Editing a nanobody against an HPr phosphocarrier protein

Our target is an HPr family phosphocarrier protein from Lachnospiraceae. The site we will be looking at is a largely helical face with its neighbouring loops, and the binder is a nanobody of 120 residues.

Target sequence: MHSYKVHFNNAEQVFDFVTKIRKFDFDMDLKAGCRIVDAKSIVSAAAISDASELTLQIHADDCSEVLDCISPYLAA

Starting nanobody: EVQLVESGGGLVQAGGSLRLSCAASGFTDSDYDGYWYRQAPGKEREWVAAIDSEGNTIYADSVKGRFTISRDNSKNTVYLQMNSLKPEDTAVYYCNVEKKLGYGRYKIYWGQGTQVTVSS

A model of the two together, with the target as the first chain:
């Protein structure tokens, strides 16, 4: 499992993010504190998207394609 | 075997209302997420609203407060109530249903779209 900080300015960015990651056949989750939701669920992702710290958890060995795909949403 | 049939589109005056329906046949349960998208001429298809299987909803900023997505699980139907319509809401509206299969995979179903035209 690999974890990366992400950030979204609005619901449209959450939608774009989710639709981009759905092309990958492995599980991904979004974590905000104690809450963990399916990153590929637009409604769930939007519900936690305004958290001060939001982490994408990628359940795969090779994340390089995912990171390229979502680079606009990666935070420092 | 799964089919999405959209209805309720048409021509309406600015400030008016329409209710779109998306009847989903062929499902054995209500465990799916419903979506509405729209596409205006010469523009990319954009997401409008979503509702999950538990009834939680989210909306694009452009329609928040004016549009309401809802569902009737006994009929496997997703609705979009559109109030305070504006000429910029003119588009083909598409129903989309997504069912989680597990292992990060989704099965995706699309309707053929219904035209909404808002005149001033």
């Amino acid at each position: 499992m690999h974890s990366y900080k992400v950030h979204f300015n609005n619901a449209e960015q959450v939608f774009d993010f989710v639709t981009k990651i759905r092309k990958f056949d492995f599980d991904m989750d979004l974590k905000a504190g104690c809450r963990i939701v399916d990153a590929k669920s637009i409604v769930s992702a939007a519900a936690i998207s305004d958290a001060s710290e939001l982490t994408l958890q990628i359940h795969a060995d090779d994340c390089s394609e995912v990171l390229d795909c979502i680079s606009p949403y990666l935070a420092a | 075997e799964v089919q999405l049939v959209e209805s309720g589109g048409g021509l309406v005056q600015a400030g008016g209302s329409l209710r779109l329906s998306c009847a989903a046949s062929g499902f054995t349960d209500s465990d799916y997420d419903g979506y509405w998208y729209r596409q205006a001429p010469g523009k990319e298809r954009e997401w409008v609203a979503a509702i999950d299987s538990e009834g939680n909803t989210i909306y694009a900023d452009s329609v928040k407060g004016r549009f309401t997505i809802s569902r009737d699980n006994s009929k496997n139907t997703v609705y979009l109530q559109m109030n305070s319509l504006k000429p910029e809401d003119t588009a083909v509206y598409y129903c989309n249903v997504e069912k989680k299969l597990g292992y990060g995979r989704y099965k995706i179903y699309w309707g053929q779209g219904t035209q909404v035209t808002v005149s001033s």

Residues are numbered sequentially along each chain, not by an antibody scheme. Every structure, and every gain, loss or tie, is a computational estimate rather than a measurement. The starting nanobody, our first working design, has no reliably predicted position on the target.

Trial 1. If we change tyrosine 35 to histidine, the working design is predicted to be outperformed. A definite complex now emerges, with His35, in CDR1, resting against the target's Ile42. Perhaps a side chain smaller than tyrosine lets the surfaces meet, though we have no earlier contacts to compare. We keep this edit.

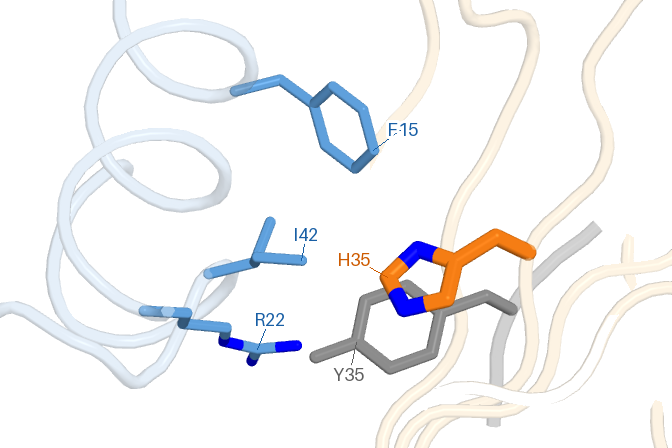
Tyrosine 35 to histidine near target Phe15, Arg22 and Ile42, with the old side chain gray, the new one orange and target residues blue. Here and below, any dashes link polar atoms that lie close in one sampled model; the text follows the consensus of the predictions, so the two can differ.

Trial 2. Now, when it comes to tyrosine 103 to serine, predicted binding stays about where it was. The tyrosine, in CDR3, only grazes the target's Asp25, Phe26 and Asp27, whereas serine hydrogen-bonds to Asp25. The binder's Arg105 gains a salt bridge to that aspartate and contacts with target Lys23, but its Gly104 loses a backbone hydrogen bond to Asp27. These changes may offset each other, and we keep the tyrosine.

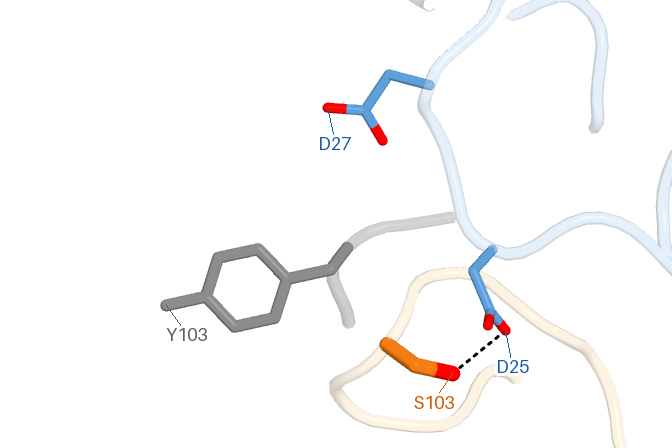
Tyrosine 103 to serine, beside target Asp25 and Asp27.

Trial 3. With aspartate 52 to threonine and tyrosine 106 to arginine, computed affinity falls far below the working design's. Asp52, in CDR2, lies against target Val43, and Tyr106, in CDR3, against target Lys40; after the edits, no dependable complex remains. Arginine beside a lysine could be repelled, but either edit may be responsible.

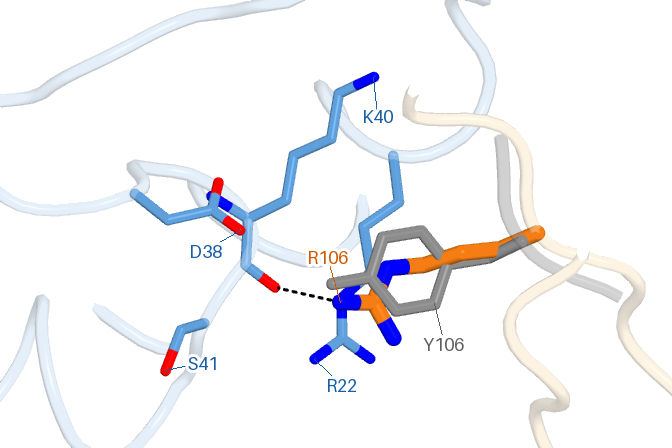
Tyrosine 106 to arginine, with target Arg22, Asp38, Lys40 and Ser41.

Trial 4. Next come aspartate 33 to glutamine, glycine 104 to leucine and tyrosine 106 to asparagine. The predicted verdict is a greatly impaired binder, with no settled placement. Asp33, in CDR1, has no steady contact to lose at this stage. But Gly104's backbone hydrogen-bonds to target Asp27 and Lys40, so leucine might crowd that approach, while asparagine gives up the ring lying against Lys40.

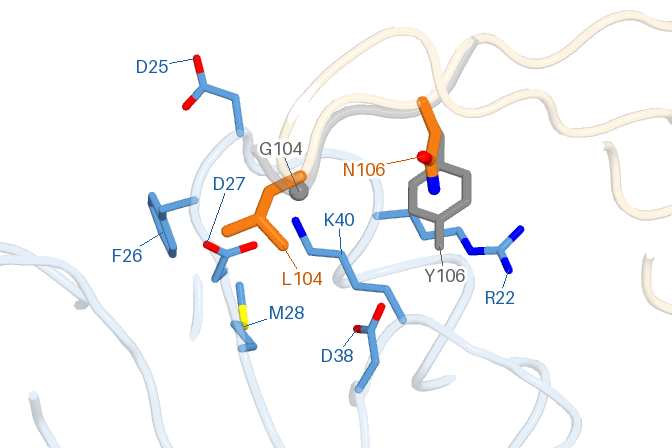
Glycine 104 to leucine and tyrosine 106 to asparagine, laid onto the earlier design's pose near target Arg22, Asp27, Asp38 and Lys40.

Trial 5. Changing histidine 35 to aspartate should make little difference to predicted binding. Histidine leans on the target's Ile42, and aspartate leans on its Phe15 instead. Both are smaller than the original tyrosine, so size may matter more here than a particular chemistry. His35 stays.

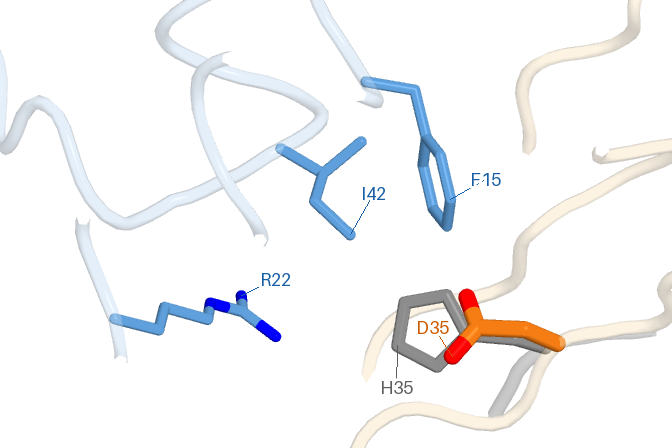
Histidine 35 to aspartate, with target Phe15, Arg22 and Ile42.

Trial 6. Next to the working design, the variant with aspartate 33 to proline, tyrosine 103 to arginine and glycine 104 to arginine is predicted to bind worse. Its position on the target becomes uncertain. Arginines might seem suited to the target's Asp25 and Asp27, but Gly104's backbone also binds target Lys40, where added positive charge could be unwelcome. Proline may separately distort CDR1.

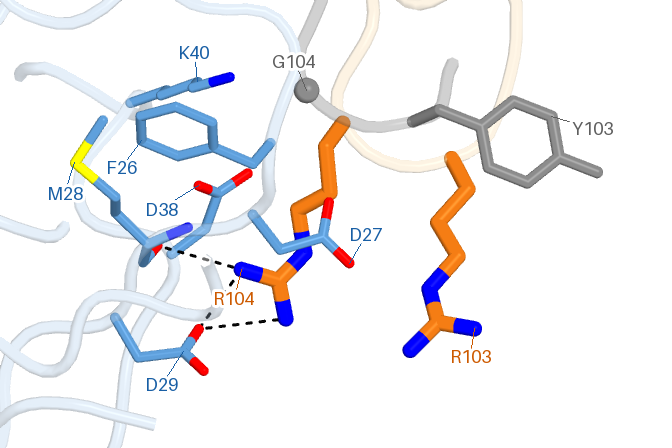
Glycine 104 to arginine and tyrosine 103 to arginine, near target Phe26, Asp27, Asp29, Asp38 and Lys40.

Trial 7. If alanine 50 to isoleucine and tyrosine 106 to tryptophan go ahead, the working design is expected to remain the better binder. Ala50, in CDR2, makes no steady contact, Tyr106 rests on target Lys40, and the variant finds no convincing fit. Both edits add bulk, so crowding is plausible at either position.

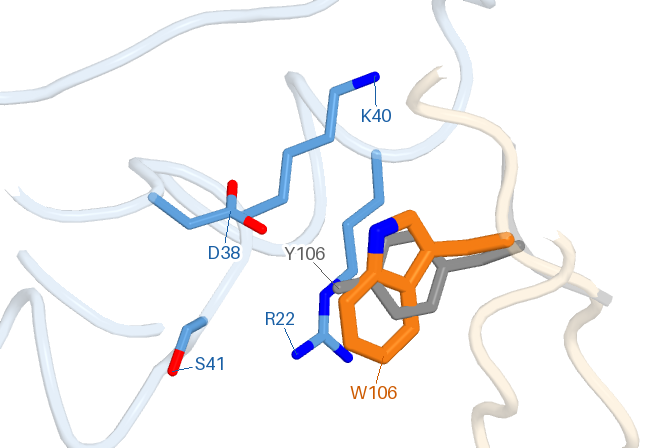
Tyrosine 106 to tryptophan, with target Arg22, Asp38, Lys40 and Ser41.

Trial 8. When it comes to isoleucine 58 to tyrosine together with glutamate 98 to glutamine, predicted binding gets much better. In CDR2, Ile58 touches target Ala11, Val43 and Ala46, while tyrosine reaches Phe15 and Ile42, good nonpolar partners for a ring. In CDR3, Glu98's salt bridge to target Arg22 gives way to glutamine's hydrogen bonds with Thr19 and Arg22.

The neighbours adjust too. The binder's Tyr37 leaves target Phe15 to hydrogen-bond with Asp16 and Thr19, and its His35 and Asp52 let go of target Ile42 and Val43. The binder's Glu46 ends up near the similarly charged target Glu12, a possible cost. We cannot divide the credit, and we carry both edits forward.

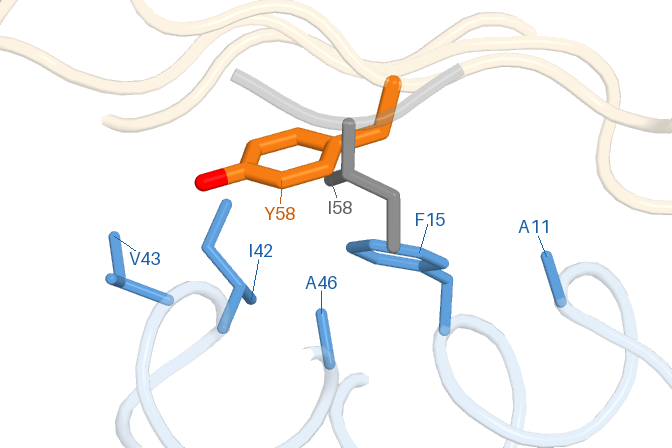
Isoleucine 58 to tyrosine, among target Ala11, Phe15, Ile42, Val43 and Ala46.

Trial 9. With glycine 104 to proline, computed affinity is on par with the working design's. Proline preserves the backbone hydrogen bond to target Lys40 and adds packing on Phe26 and Asp27, while the binder's Tyr103 gains a hydrogen bond to Asp27. So glycine is not essential, but the contacts don't explain why these additions bring no gain. We stay with glycine.

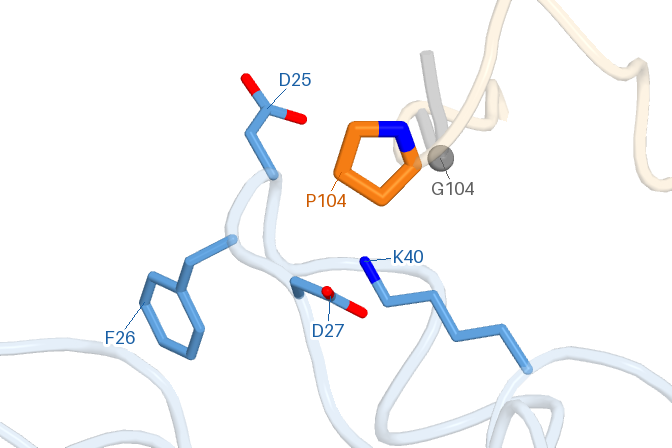
Glycine 104 to proline, beside target Asp25, Phe26, Asp27 and Lys40.

Trial 10. Now take aspartate 33 to glutamate, asparagine 96 to tyrosine and tyrosine 106 to valine. The predicted verdict is a badly impaired binder, with no reliable docking. In the working design, Asp33 now forms a salt bridge with target Arg22, Asn96 brushes target Thr19, and Tyr106 covers target Arg22 and Lys40. Glutamate preserves the charge, so the added bulk at 96 and the lost ring at 106 are likelier suspects.

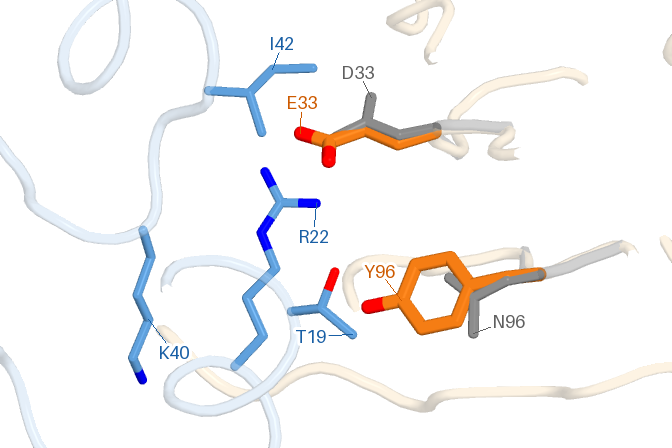
Aspartate 33 to glutamate and asparagine 96 to tyrosine, laid onto the earlier design's pose near target Thr19, Arg22, Lys40 and Ile42.

Trial 11. Adding histidine 35 to glutamine, glutamine 98 to threonine and tyrosine 106 to glutamate should make predicted binding much weaker. The complex is no longer well defined. His35 only skims target Thr19, but threonine may be too short to replace Gln98's hydrogen bonds to Thr19 and Arg22. Glutamate at 106 complements target Arg22 and Lys40 in charge, yet gives up the ring that packs against them.

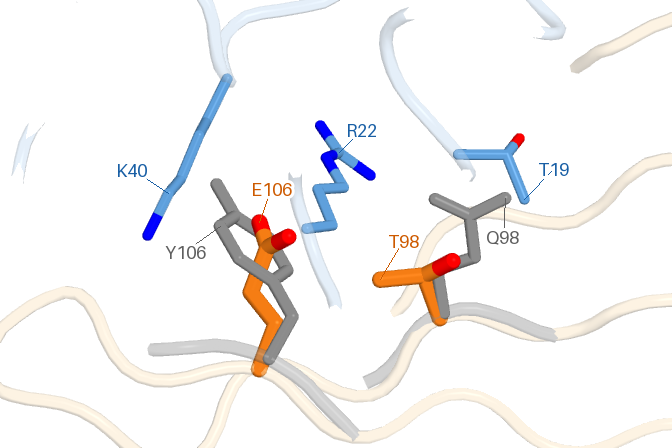
Tyrosine 106 to glutamate and glutamine 98 to threonine, laid onto the earlier design's pose near target Thr19, Arg22 and Lys40.

Trial 12. Next to the working design, the variant with tyrosine 58 to arginine, tyrosine 59 to proline and isoleucine 108 to glutamine is predicted to bind far worse. It has no trustworthy placement. Tyr59 hardly touches target Ala11, and Ile108 only brushes target Thr19, Arg22 and Lys23. Replacing Tyr58 puts a charge where a ring meets target Phe15 and Ile42, a likely penalty, though proline could also disturb the binder's backbone.

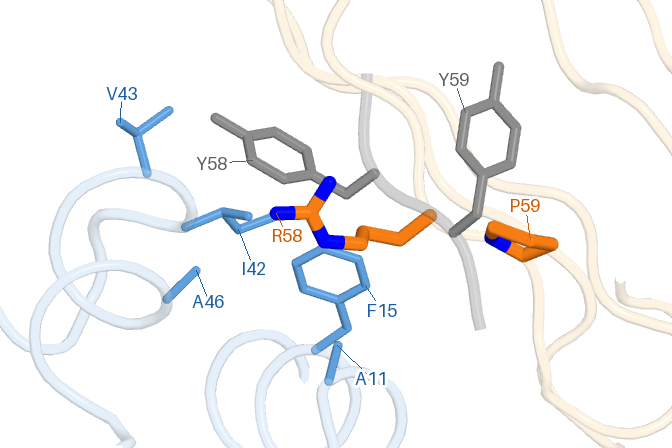
Tyrosine 58 to arginine and tyrosine 59 to proline, with target Ala11, Phe15, Ile42, Val43 and Ala46.

Trial 13. If lysine 100 to arginine and glycine 104 to proline go ahead, we expect the working design to be roughly matched. Neither side chain at CDR3 position 100 holds a steady contact, and proline repeats its trial 9 contacts with target Phe26, Asp27 and Lys40. The arginine appears neutral, and we keep neither edit.

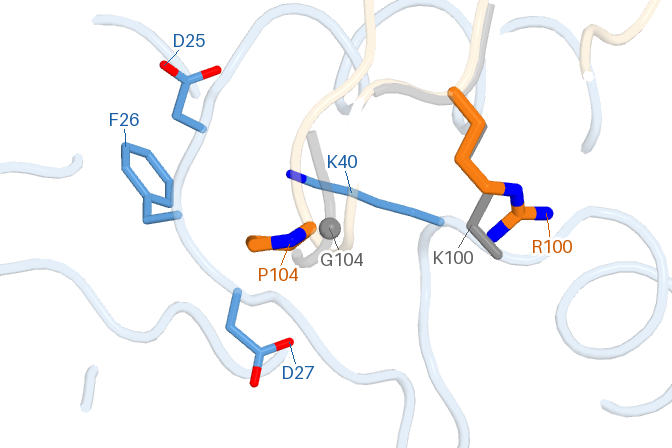
Glycine 104 to proline and lysine 100 to arginine, with target Asp25, Phe26, Asp27 and Lys40.

Trial 14. Now, with aspartate 33 to glutamate, tyrosine 58 to tryptophan and tyrosine 106 to phenylalanine, predicted binding gets better. The longer Glu33 keeps the salt bridge to target Arg22 and also reaches Ile42. Trp58 retains target Phe15 and Ile42 and extends to Val43. Phe106 still lies against target Arg22 and Lys40, suggesting the hydroxyl is dispensable. Broader nonpolar packing may outweigh the loss of the binder's Tyr37 hydrogen bond to target Asp16, though no edit earns the credit alone. All three go forward.

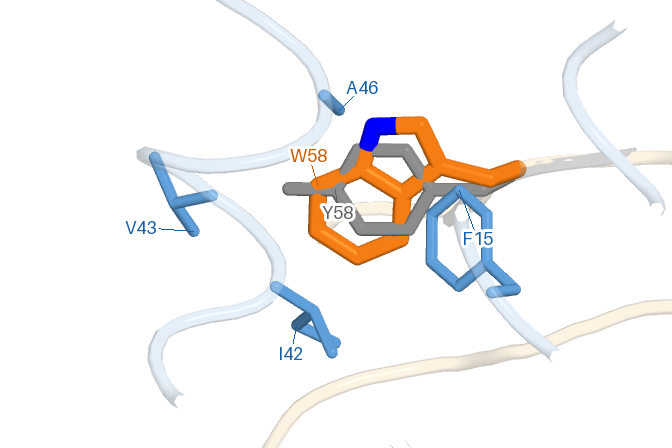
Tyrosine 58 to tryptophan, with target Phe15, Ile42, Val43 and Ala46.

Trial 15. With tryptophan 58 to valine and glutamine 98 to tryptophan, computed affinity declines steeply from the working design's. Valine touches target Ile42 and Ala46 but leaves Phe15 and Val43. Trp98 packs against target Thr19 and Arg22 without glutamine's hydrogen bonds. The binder's Tyr37 also loses its hydrogen bond to Thr19 and, with His35, settles against Phe15. Either edit could account for the drop.

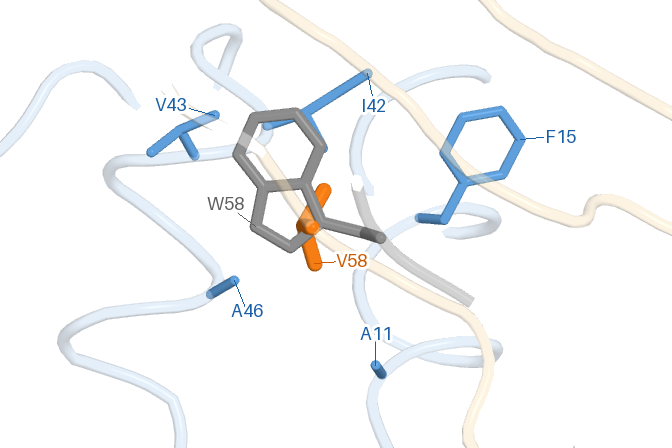
Tryptophan 58 to valine, with target Ala11, Phe15, Ile42, Val43 and Ala46.

Trial 16. Here we have glutamine 98 to glutamate, tyrosine 103 to phenylalanine and glycine 104 to threonine. The predicted verdict is a severely impaired binder, with no clear bound arrangement. Tyr103 has only a glancing contact with target Asp25. Glutamate lacks the amide with which Gln98 engages target Thr19 and Arg22, and threonine may disturb the backbone bond from 104 to target Lys40. We cannot separate these effects.

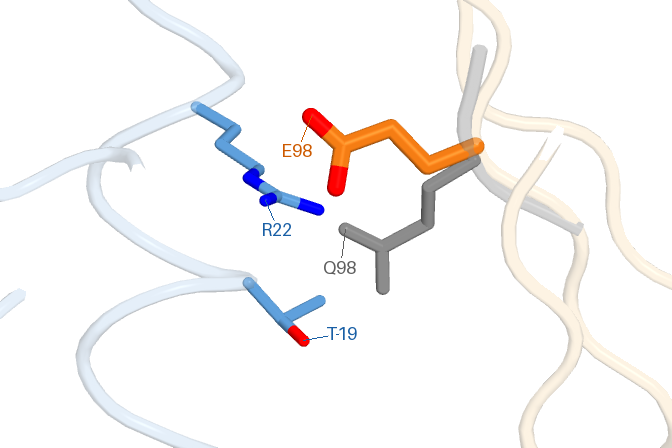
Glutamine 98 to glutamate, laid onto the earlier design's pose beside target Thr19 and Arg22.

Trial 17. Adding glutamate 33 to phenylalanine and arginine 105 to histidine should make predicted binding far weaker. No reliable complex survives. Phenylalanine cannot reproduce Glu33's salt bridge to target Arg22, and histidine is shorter and less positive than Arg105, which lies against target Asp25. Both edits plausibly weaken the charge match.

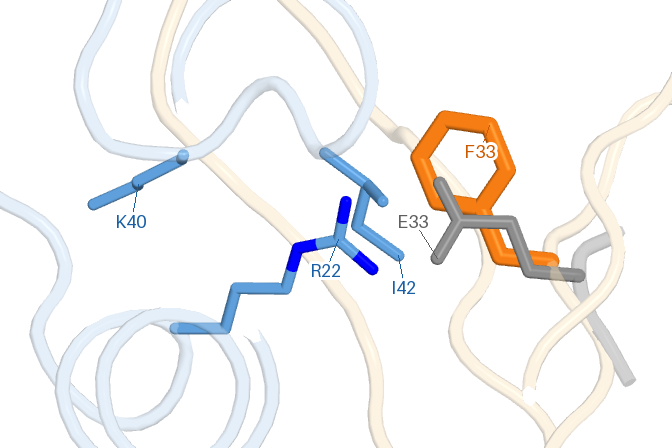
Glutamate 33 to phenylalanine, with target Arg22, Lys40 and Ile42.

Trial 18. Next to the working design, the variant with only tryptophan 58 to valine is predicted to bind far worse. Valine touches target Val43 and Ala46, abandoning Phe15 and Ile42. The binder's His35, Tyr37 and Asp52 take up packing on this patch, but its Glu33 loses target Ile42 and its Tyr37 loses the hydrogen bond to target Thr19. This edit alone is enough for a large loss, suggesting that a big ring at 58 also holds its neighbours in place.

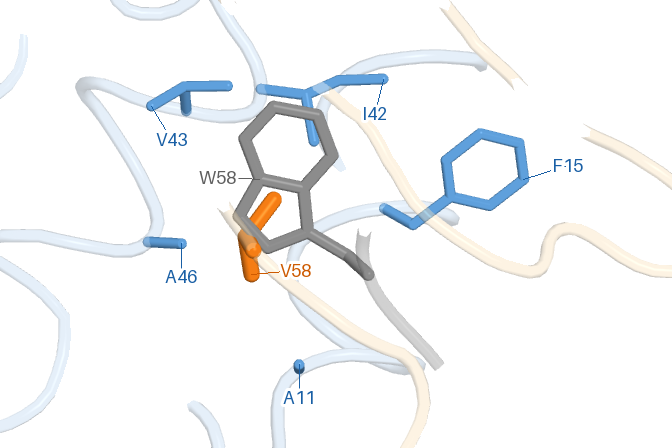
Tryptophan 58 to valine on its own, with target Ala11, Phe15, Ile42, Val43 and Ala46.

Trial 19. If histidine 35 to methionine, glutamine 98 to tyrosine and phenylalanine 106 to glycine go ahead, the working design is predicted to remain much the better binder. The nanobody docks differently. Where His35 grazes target Phe15 and Arg22, methionine packs on Val18 and Thr19. Tyr98 leaves target Thr19 and Arg22 for Asp38, Lys40 and Ser41, and Gly106 merely brushes Asp38. The new contacts apparently cannot replace Gln98's hydrogen bonds and Phe106's packing on Arg22 and Lys40.

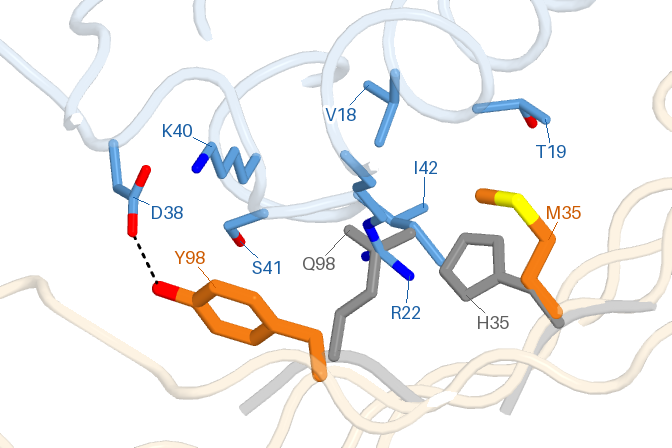
Glutamine 98 to tyrosine and histidine 35 to methionine, with the old binder laid onto the new pose near target Val18, Thr19, Arg22, Asp38, Lys40 and Ser41.

The best design overall comes from trial 14. It differs from the start by Glu33, His35, Trp58, Gln98 and Phe106, has a confidently modelled interface, and is predicted to bind far better.

Final nanobody: EVQLVESGGGLVQAGGSLRLSCAASGFTDSDYEGHWYRQAPGKEREWVAAIDSEGNTWYADSVKGRFTISRDNSKNTVYLQMNSLKPEDTAVYYCNVQKKLGYGRFKIYWGQGTQVTVSS

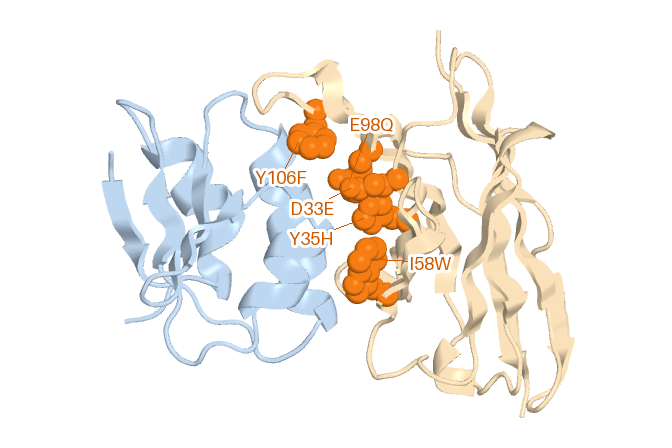
The whole final complex, with the target pale blue, the binder pale orange and the side chains that differ from the start as orange spheres.

So what does this target want? The predictions favor a large aromatic residue at binder position 58, covering target Phe15, Ile42 and Val43, with the binder's Trp47 and Ala50 also against Phe15. This is our clearest lesson, since valine alone at 58 is so costly. At binder position 35, they favor histidine or aspartate over tyrosine.

Around target Thr19 and Arg22, the favored design offers an acid at 33 for a salt bridge, glutamine at 98 and tyrosine at 37 for hydrogen bonds, and Ile108 for packing. Phenylalanine or tyrosine at 106 lies against target Arg22 and Lys40, glycine or proline at 104 presents the backbone to Lys40, and Arg105 meets target Asp25. Much of this evidence comes from combined edits, so individual preferences are less certain.

The predictions advise against shrinking 58 and, more tentatively, against putting a charge there, removing the acid at 33, replacing the amide at 98, or losing or enlarging the ring at 106. Extra contacts with the target's loop from Asp25 to Asp27 bring no clear predicted gain.